The target is lactoylglutathione lyase from an Actinomycetes bacterium, and the binder is a nanobody; residues are numbered sequentially along each chain.

Target sequence: MKPVGVQHVSIGVHDLAASITFYNLLGMTVDPSRPTFSVDGAWMQAGAQQVHLILTEKATPGLENHFAVIVDDLEACLNELGEQGVDAFRLNHVQGAGRQAFINDPSGNVIELNQPD

Starting nanobody sequence: QVQLQESGGGLVQAGGSLRLSCTTSGLISRILVMSWFRQAPGEEREFVGAILRPLGITDYADSVKGRFTISRDNAKNTFYLQMNSLKTEDTAVYYCAANRGAVGRKASGYTYWGQGTQVTVSS

In silico complex, binder last:
Amino acid sequence: MKPVGVQHVSIGVHDLAASITFYNLLGMTVDPSRPTFSVDGAWMQAGAQQVHLILTEKATPGLENHFAVIVDDLEACLNELGEQGVDAFRLNHVQGAGRQAFINDPSGNVIELNQPD
Amino acid sequence: QVQLQESGGGLVQAGGSLRLSCTTSGLISRILVMSWFRQAPGEEREFVGAILRPLGITDYADSVKGRFTISRDNAKNTFYLQMNSLKTEDTAVYYCAANRGAVGRKASGYTYWGQGTQVTVSS
């Protein structure tokens, strides 16, 4: 068995419109090809992969659960997010782990921004 | 719904060590960031250090790097500041703070605060 990559991650959100706006702020765009499912949601495009939003009332999972997105310039990203009122927890640079910072989406999901070494 | 209480402050000579404790209660599982701030008389609160609670990753102000260490005892719901090589300029009221979301080094970003504990470093 030889997987060729991660196709998507799926996360629960509490307000679909607010979440789409937030993921647009991260540079992701709605994939309009999403079929009609019994649960409302959206597919957000990030390069060749997707983040799937599923509307839910369930509590956000434990905060150790997160995904990371690759960014070219972490400082520029954090400045842009700060202008939009999104605060971040920045890590000290760890050689080999990239430059890292953590943010929350409107539902409390944890997202890592990672500028690779 | 999160309550924080500091302890362990006191008088110490320069070059000495002191360990502060922050006891937490309530819905601490919803807390992403815990931090220490300090405030000298007539000054604004100054960031000391923080821990990304679930992952145990820390961030420190340059003025305390290498001298102060943040740690946690999960079993006791207690968060520590170990202060070594203390200097007179470390004299302040020390506060623990917590936030549900990601937050930087600004005190205004933190929702939950303790009452503070005095640290006095004499020469």
């Amino acid at each position: 068995m030889k997987p060729v990559g991660v196709q998507h991650v799926s996360i629960g959100v509490h307000d679909l419109a607010a979440s789409i706006t937030f993921y647009n702020l991260l540079g992701m765009t709605v994939d309009p090809s999403r079929p009609t499912f019994s649960v409302d949601g959206a597919w957000m495009q990030a390069g060749a992969q997707q983040v799937h939003l599923i509307l839910t009332e369930k509590a956000t999972p434990g905060l150790e659960n997160h995904f990371a997105v690759i960014v070219d310039d972490l400082e520029a990203c954090l400045n842009e997010l700060g202008e939009q009122g999104v605060d971040a927890f920045r890590l000290n640079h760890v050689q080999g782990a990239g430059r890292q910072a953590f943010i929350n989406d409107p539902s409390g999901n944890v997202i890592e921004l990672n500028q690779p070494d | 719904q999160v309550q924080l209480q500091e302890s362990g402050g006191g008088l110490v000579q320069a070059g000495g060590s002191l360990r502060l404790s922050c006891t937490t209660s309530g819905l601490i599982s919803r807390i992403l960031v815990m931090s220490w701030f300090r405030q000298a008389p007539g000054e604004e609160r100054e960031f000391v250090g923080a821990i990304l609670r679930p992952l145990g990753i820390t961030d420190y102000a340059d003025s305390v790097k290498g001298r102060f260490t943040i740690s946690r005892d999960n079993a006791k719901n207690t968060f520590y500041l170990q202060m070594n090589s203390l200097k007179t300029e470390d004299t302040a009221v020390y506060y623990c703070a917590a936030n549900r979301g990601a937050v930087g080094r600004k005190a205004s970003g933190y929702t939950y605060w303790g009452q503070g504990t005095q640290v006095t470093v004499s020469s």

Every structure described here is modelled, and whether a mutation strengthens, weakens or preserves binding is likewise judged by computation, not by experiment.

## Variant 1: Pro54 and Gly101

The first template is the starting design. Pro54 to Ala falls in CDR2, where the proline rests against target Leu63. Gly101 to Thr falls in CDR3, where the glycine only grazes target Asn104. After these two mutations, the binder is predicted to show a gain in affinity over the template. Ala54 keeps the Leu63 contact, and Thr101 now packs against Asn104, probably because threonine offers a side chain where glycine has none. The two changes are not separated, so neither earns the credit alone. Both are carried into the new template.

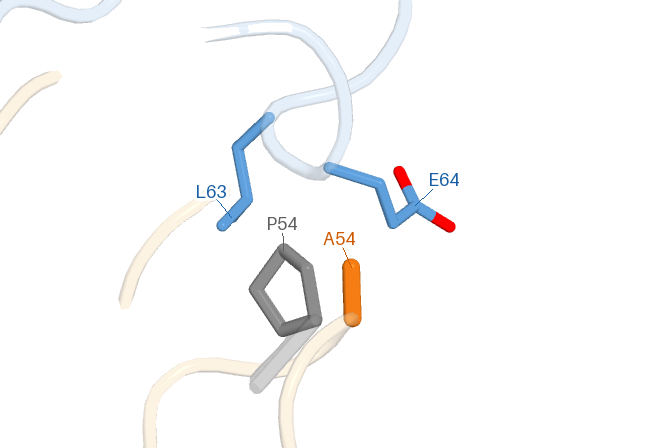
Pro54 to Ala in close-up, with the old side chain in gray, the new one in orange, and target residues Leu63 and Glu64 in blue. In every panel, a dashed line is a polar contact in that particular model; the description keeps to bonds found in a majority of the models.

## Variant 2: Ala50 and Gly104

Ala50 to Trp replaces a small CDR2 residue that packs against target Phe89. Gly104 to Pro alters a CDR3 glycine whose backbone hydrogen-bonds to target Asp87 and to the backbone of target Ala88. Binding to the target with both mutations is predicted to be severely impaired. The model finds no reliable placement for this variant, so its contacts cannot explain the loss. One plausible factor is that proline has less backbone hydrogen-bonding capacity than glycine. The template stands.

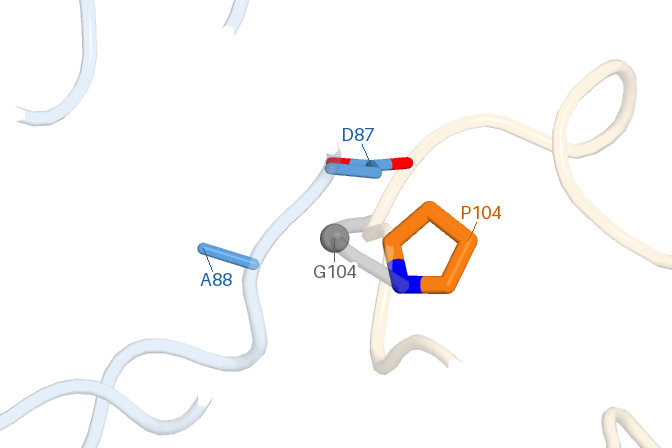
Gly104 to Pro, with the variant laid onto the template's pose, near target residues Asp87 and Ala88.

## Variant 3: Ala54 and Asp59

Both mutations lie in CDR2. Ala54 to Val changes the residue resting on target Leu63, and Asp59 to Asn changes one that lightly touches target Phe89 and Asn92. Our model suggests that the pair hinders recognition of the target, by a plain margin. Asn59 gains a side-chain hydrogen bond to the backbone of target Arg90, and the backbone of neighboring Thr58 gains one to Asn92. Val54, however, loses Leu63 and merely brushes target Glu64. The lost apolar contact may outweigh the new polar ones, though the pair leaves this unproven. Neither mutation is kept.

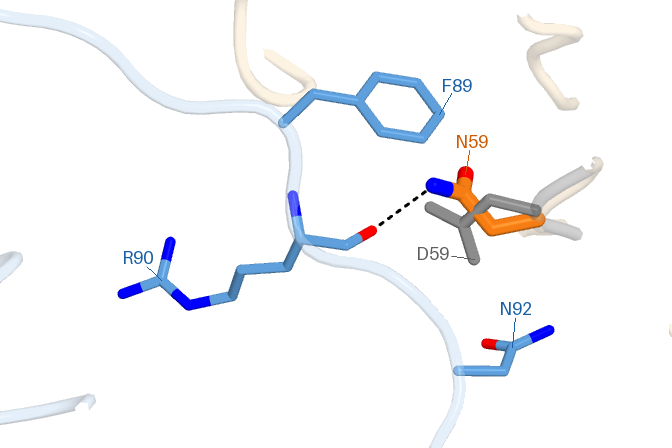
Asp59 to Asn, shown with target residues Phe89, Arg90 and Asn92.

## Variant 4: Leu32, Ala54 and Gly104

Leu32 to Pro is in CDR1, where the leucine packs on target Leu63. Ala54 to Asn alters a second contact with Leu63, and Gly104 to Leu alters the glycine bonded through its backbone to target Asp87 and Ala88. The triple variant is built from the same template. Toward the target, it is predicted to be by far the weaker binder. No dependable pose emerges, so the cause stays open; the added polarity of asparagine beside Leu63 is one possible contributor. The template does not change.

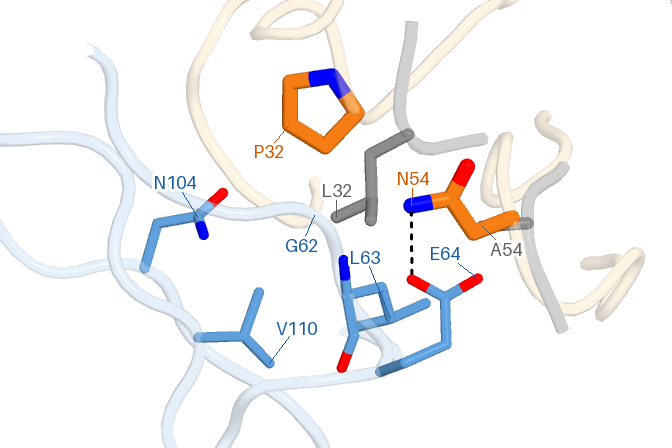
Leu32 to Pro and Ala54 to Asn, near target residues Gly62, Leu63, Glu64, Asn104 and Val110.

## Variant 5: Leu32, Ile57 and Ala102

Leu32 to Gln again changes the CDR1 contact with target Leu63. Ile57 to Leu alters a CDR2 residue packed on target Leu91. Ala102 to Ile enlarges a CDR3 residue that packs on target Ala88 and Phe89 and hydrogen-bonds through its backbone to target Asn104. According to the prediction, the three mutations make the binder better at holding the target. Gln32 keeps Leu63 and adds a hydrogen bond to Asn104. Leu57 reaches target Phe102 as well as Leu91. Ile102 keeps its earlier contacts and also packs on Phe102, Ile103, Asn104 and Val110. Greater apolar surface at 102 is a likely contributor, but the effects are not separated. All three mutations join the template.

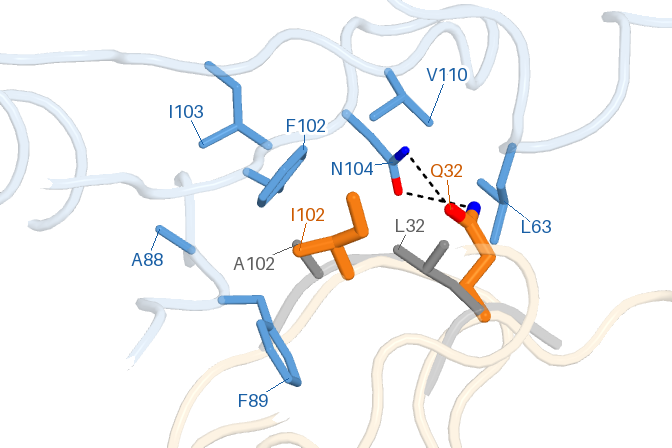
Leu32 to Gln and Ala102 to Ile, with target residues Leu63, Ala88, Phe89, Phe102, Ile103, Asn104 and Val110.

## Variant 6: Thr58, Thr101 and Gly104

Thr58 to Leu is in CDR2, where the threonine lightly touches target Phe89, Leu91 and Asn92. Thr101 to Val and Gly104 to Ser are in CDR3: the threonine grazes target Asn104, while the glycine holds its backbone bonds to Asp87 and Ala88. After these mutations, the binder is predicted to show a large loss in affinity relative to the template. Ser104 only skims Asp87 and Ala88, with both hydrogen bonds gone. Leu58 touches Phe89 alone, and Val101 still grazes Asn104. Elsewhere, binder Asp59 loses its contacts with target Arg90 and Asn92. The missing backbone bonds offer a reasonable explanation, though not an isolated one. The template is retained.

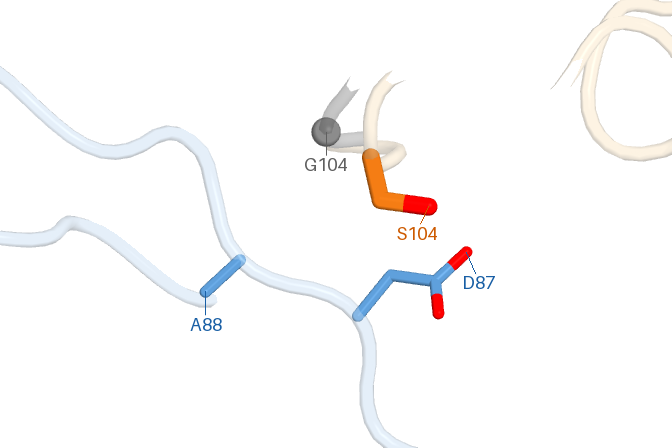
Gly104 to Ser beside target residues Asp87 and Ala88.

## Variant 7: Val33, Leu57 and Gly104

Val33 to Ala trims a CDR1 residue packed on target Phe89. Leu57 to Ile alters the CDR2 contact with target Leu91 and Phe102, and Gly104 to Phe puts an aromatic ring at the backbone-bonded CDR3 glycine. Binding to the target is predicted to be strongly impaired. The whole pose shifts. Ala33 has no steady contact, Ile57 exchanges Phe102 for Phe89, and Phe104 packs on Ala88 and Phe89 without the former hydrogen bonds. The bulk of phenylalanine may drive the shift, but three simultaneous changes prevent a firm assignment. None is kept.

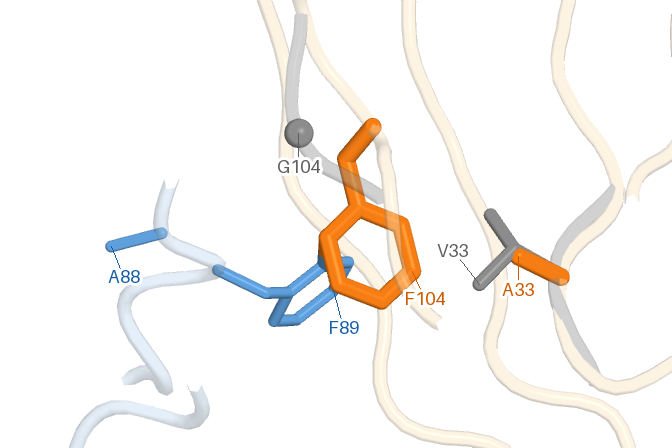
Val33 to Ala and Gly104 to Phe, with the old binder laid onto the new pose, near target residues Ala88 and Phe89.

## Variant 8: Ile51

Ile51 to Ala shortens a CDR2 side chain that barely reaches target Phe89. Our model suggests that the mutation does not noticeably affect recognition of the target. Ala51 makes the same slight contact, which fits a residue contributing little directly to the interface. The template keeps Ile51.

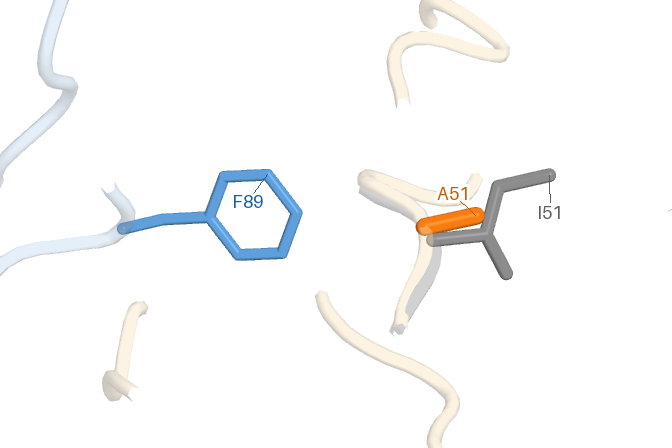
Ile51 to Ala near target residue Phe89.

## Variant 9: Leu55, Ile102 and Val103

Leu55 to Gly removes a CDR2 side chain that packs on target Leu63, Glu64, His66 and Phe102. Ile102 to Ala shrinks the broad CDR3 contact running from target Ala88 to Val110, and Val103 to Ala trims a neighbor that skims Asp87, Ala88 and Phe89. The variant is built from the current template; toward the target, it is predicted to be much the weaker binder. Its pose is too uncertain for contacts to be compared. All three mutations remove apolar surface, which may be the common cause. The template is unaltered.

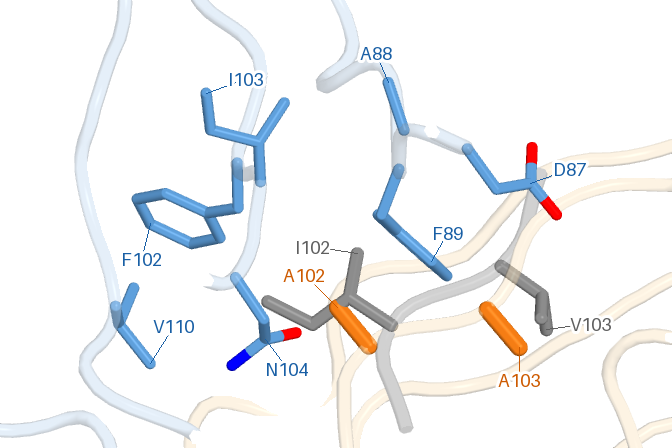
Ile102 to Ala and Val103 to Ala, with target residues Asp87, Ala88, Phe89, Phe102, Ile103, Asn104 and Val110.

## Variant 10: Leu57, Val103 and Gly104

Leu57 to Phe widens the CDR2 residue on target Leu91 and Phe102. Val103 to Ile extends a side chain that lightly touches target Asp87, Ala88 and Phe89, and Gly104 to Pro returns proline to the backbone-bonded position. According to the prediction, the trio makes the binder far worse at holding the target. Phe57 retains both contacts, but Pro104 merely packs on Asp87, with both backbone hydrogen bonds lost. Val33 and Ala50 also come away from Phe89. Proline's limited backbone hydrogen bonding is consistent with this, although the companions may contribute. The mutations are dropped.

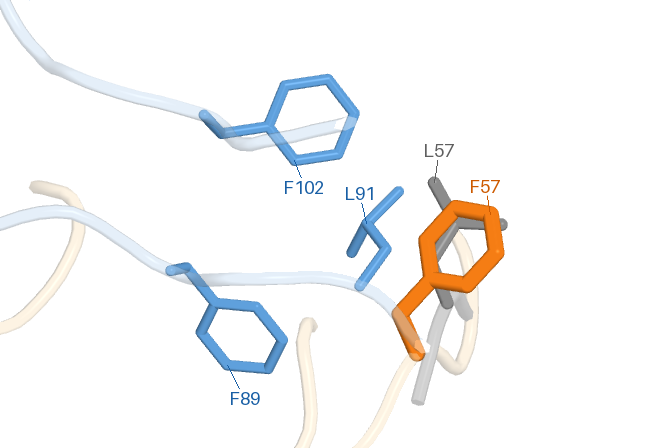
Leu57 to Phe, with target residues Phe89, Leu91 and Phe102.

## Variant 11: Leu55 and Ile102

Leu55 to Ile reshapes the CDR2 residue on target Leu63, Glu64, His66 and Phe102. Ile102 to Val shortens the CDR3 side chain that packs from target Ala88 through Val110. After this pair, the binder is predicted to show a large loss in affinity relative to the template. Ile55 gives up only His66. Val102 retains Phe102, Ile103 and its backbone bond to Asn104, but no longer packs on Ala88, Phe89 or Val110. Valine's smaller apolar surface may matter here, though the pair is not resolved. The template persists.

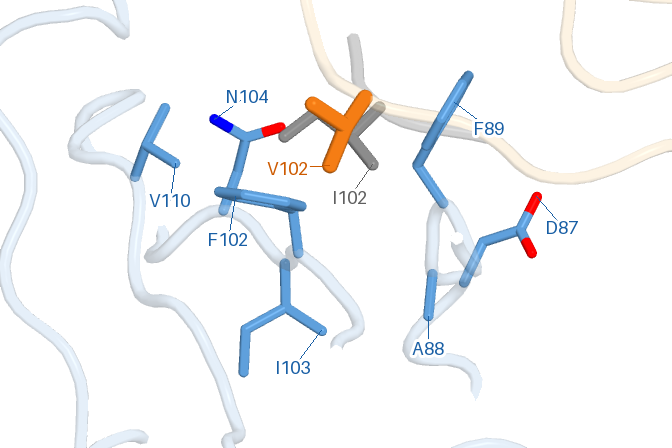
Ile102 to Val, with target residues Asp87, Ala88, Phe89, Phe102, Ile103, Asn104 and Val110.

## Variant 12: Leu55

Leu55 to His is made alone, exchanging the same CDR2 leucine for a polar aromatic residue. Binding to the target is predicted to be improved. His55 leaves Leu63 and Phe102, but its side chain hydrogen-bonds to the backbone of target Glu64 and to target His66, while still packing on Glu64. Ala54 also gains contact with Glu64. With a single change, the gain belongs to histidine, whose polarity appears to suit this edge of the site. His55 enters the template.

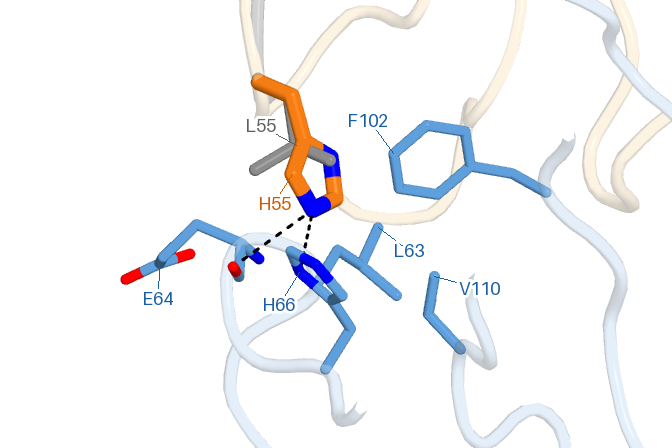
Leu55 to His, with target residues Leu63, Glu64, His66, Phe102 and Val110.

## Variant 13: Ala54 and His55

Ala54 to Lys places a long, positively charged chain where alanine packs on target Leu63 and Glu64. His55 to Leu restores the earlier leucine in place of the histidine bonded to Glu64 and His66. Our model suggests that the pair hinders recognition of the target, again by a plain margin. Lys54 packs only on Leu63, and Leu55 resumes its apolar contacts without the hydrogen bonds. Losing those bonds probably accounts for some of the deficit; the effect of lysine remains unclear. Ala54 and His55 stay in the template.

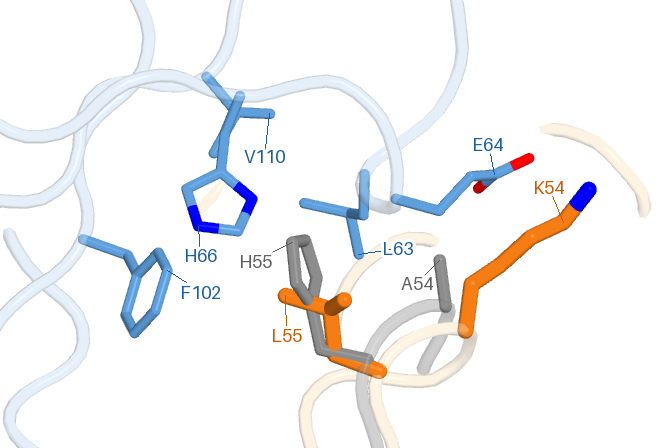
Ala54 to Lys and His55 to Leu, with target residues Leu63, Glu64, His66, Phe102 and Val110.

## Variant 14: His55 and Ile102

His55 to Lys replaces the side chain bonded to target Glu64 and His66, and Ile102 to Val again shortens the central CDR3 contact. The variant is built from the histidine-bearing template. Toward the target, it is predicted to be far the weaker binder. The pose is unreliable, so the contacts do not show why. Reduced apolar surface at 102 is a possible factor, not an established one. The template remains as before.

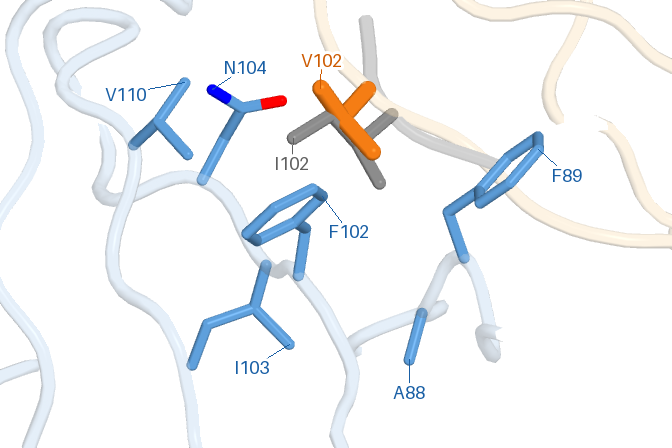
Ile102 to Val, with target residues Ala88, Phe89, Phe102, Ile103, Asn104 and Val110.

## Variant 15: Ile51, Val103 and Gly104

Ile51 to Phe enlarges a CDR2 residue that hardly touches target Phe89. Val103 to Phe enlarges a CDR3 residue grazing Asp87, Ala88 and Phe89, and Gly104 to Arg adds a long, charged chain at the backbone-bonded glycine. According to the prediction, these mutations make the binder much worse at holding the target. No trustworthy pose is available. All three add bulk, which may be hard to accommodate, but the contacts cannot confirm it. None is adopted.

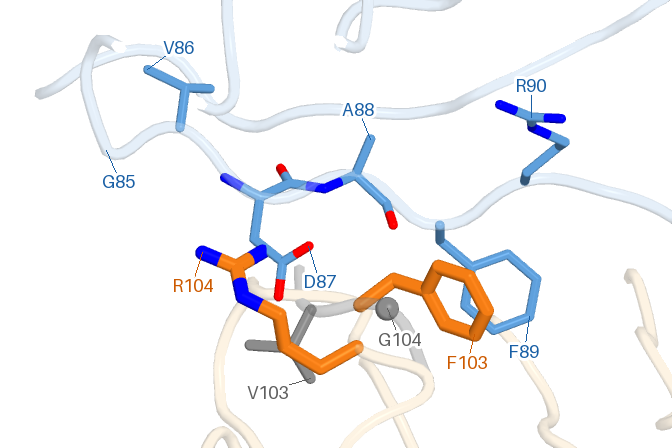
Val103 to Phe and Gly104 to Arg, with the variant laid onto the template's pose, near target residues Gly85 to Arg90.

## Variant 16: Ile31, Ala50 and His55

Ile31 to Val trims a CDR1 residue that lightly touches target Leu63. Ala50 to Leu enlarges the CDR2 contact with target Phe89, and His55 to Phe keeps an aromatic ring but removes the hydrogen-bonding groups that serve Glu64 and His66. After these mutations, the binder is predicted to show a large loss in affinity relative to the template. The placement is again uncertain. Phenylalanine cannot replace histidine's side-chain hydrogen bonds, a likely but unisolated cost. The template holds.

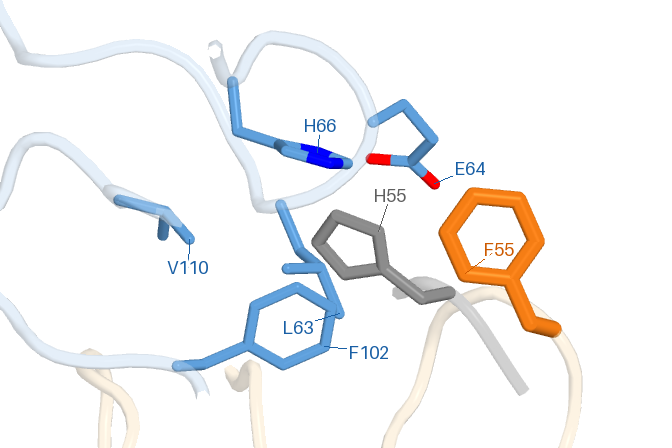
His55 to Phe, with target residues Leu63, Glu64, His66, Phe102 and Val110.

## Variant 17: Leu57

Leu57 to Lys, made alone, puts a positive charge where leucine packs on target Leu91 and Phe102. Binding to the target is predicted to be severely impaired. Lys57 keeps Leu91 but loses Phe102. His55 also loses its hydrogen bonds to Glu64 and His66, and Asp59 no longer packs on Arg90. The loss can be assigned to this mutation, probably because a charged side chain suits the apolar contact poorly. Leu57 is retained.

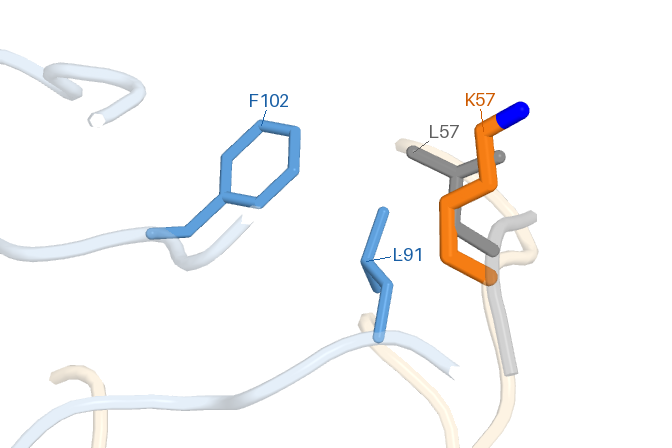
Leu57 to Lys, with target residues Leu91 and Phe102.

## Variant 18: Leu52, Leu57 and Thr101

Leu52 to Trp enlarges a CDR2 residue packed on target Phe89 and Phe102. Leu57 to Glu brings a negative charge to the contact with Leu91 and Phe102, and Thr101 to Leu makes a CDR3 residue near target Asn104 apolar. Our model suggests that the trio strongly hinders recognition of the target. There is no reliable pose to interpret. Glutamate's charge may be unfavorable in apolar surroundings, but its share is unknown. The template is unchanged.

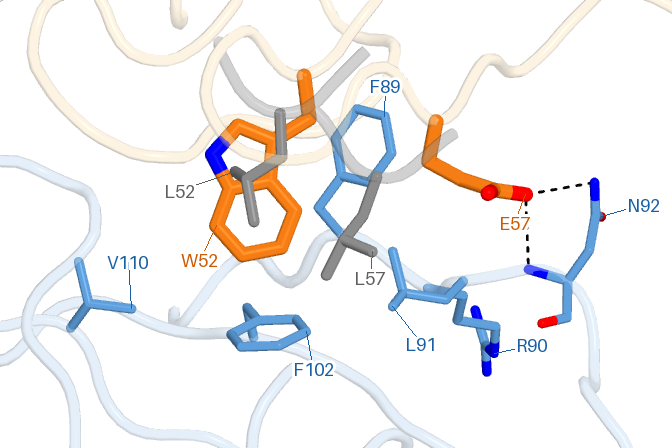
Leu52 to Trp and Leu57 to Glu, with target residues Phe89 to Asn92, Phe102 and Val110.

## The best design

The best design is the template left by variant 12. It carries Gln32, Ala54, His55, Leu57, Thr101 and Ile102, and is predicted to bind far more strongly than the starting nanobody.

Final nanobody sequence: QVQLQESGGGLVQAGGSLRLSCTTSGLISRIQVMSWFRQAPGEEREFVGAILRAHGLTDYADSVKGRFTISRDNAKNTFYLQMNSLKTEDTAVYYCAANRTIVGRKASGYTYWGQGTQVTVSS

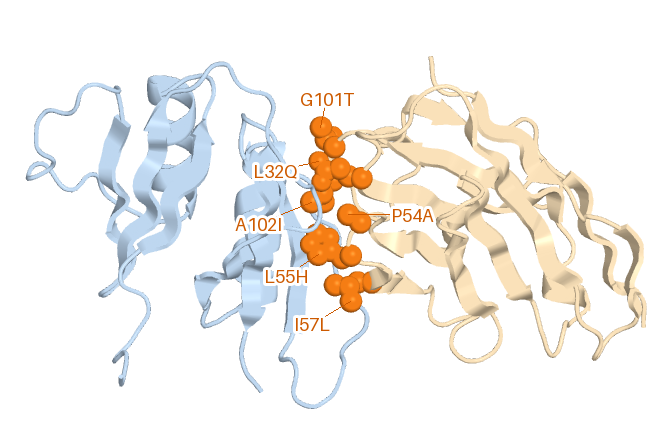
The whole final complex, with the target in pale blue, the binder in pale orange, and the side chains that differ from the start as orange spheres.

## What this target wants from a binder

The predictions favor an apolar center with polar contacts around it. In CDR3, binder position 102 favors isoleucine, which covers target Ala88, Phe89, Phe102, Ile103 and Val110; the variants with alanine or valine there fare far worse, though always alongside other changes. Position 104 favors glycine, whose backbone bonds to Asp87 and Ala88. Proline, leucine, serine, phenylalanine and arginine all appear in much weaker variants, never alone.

In CDR2, position 57 favors leucine against Leu91 and Phe102. Lysine is clearly unfavorable by itself, and glutamate is best avoided with less certainty. Position 55 favors histidine, which bonds to Glu64 and His66; this is the best-supported gain. Small alanine at 54 fits beside Leu63 and Glu64, while valine, asparagine and lysine there occur only in weaker combinations. Leu52, Ala50 and CDR1 Val33 supply apolar contact with Phe89 and are best left alone, although no variant tests them singly. Gln32 combines contact to Leu63 with a hydrogen bond to Asn104, and Asp59 meets Arg90 and Asn92. Position 51 tolerates alanine and offers little direct contact to improve.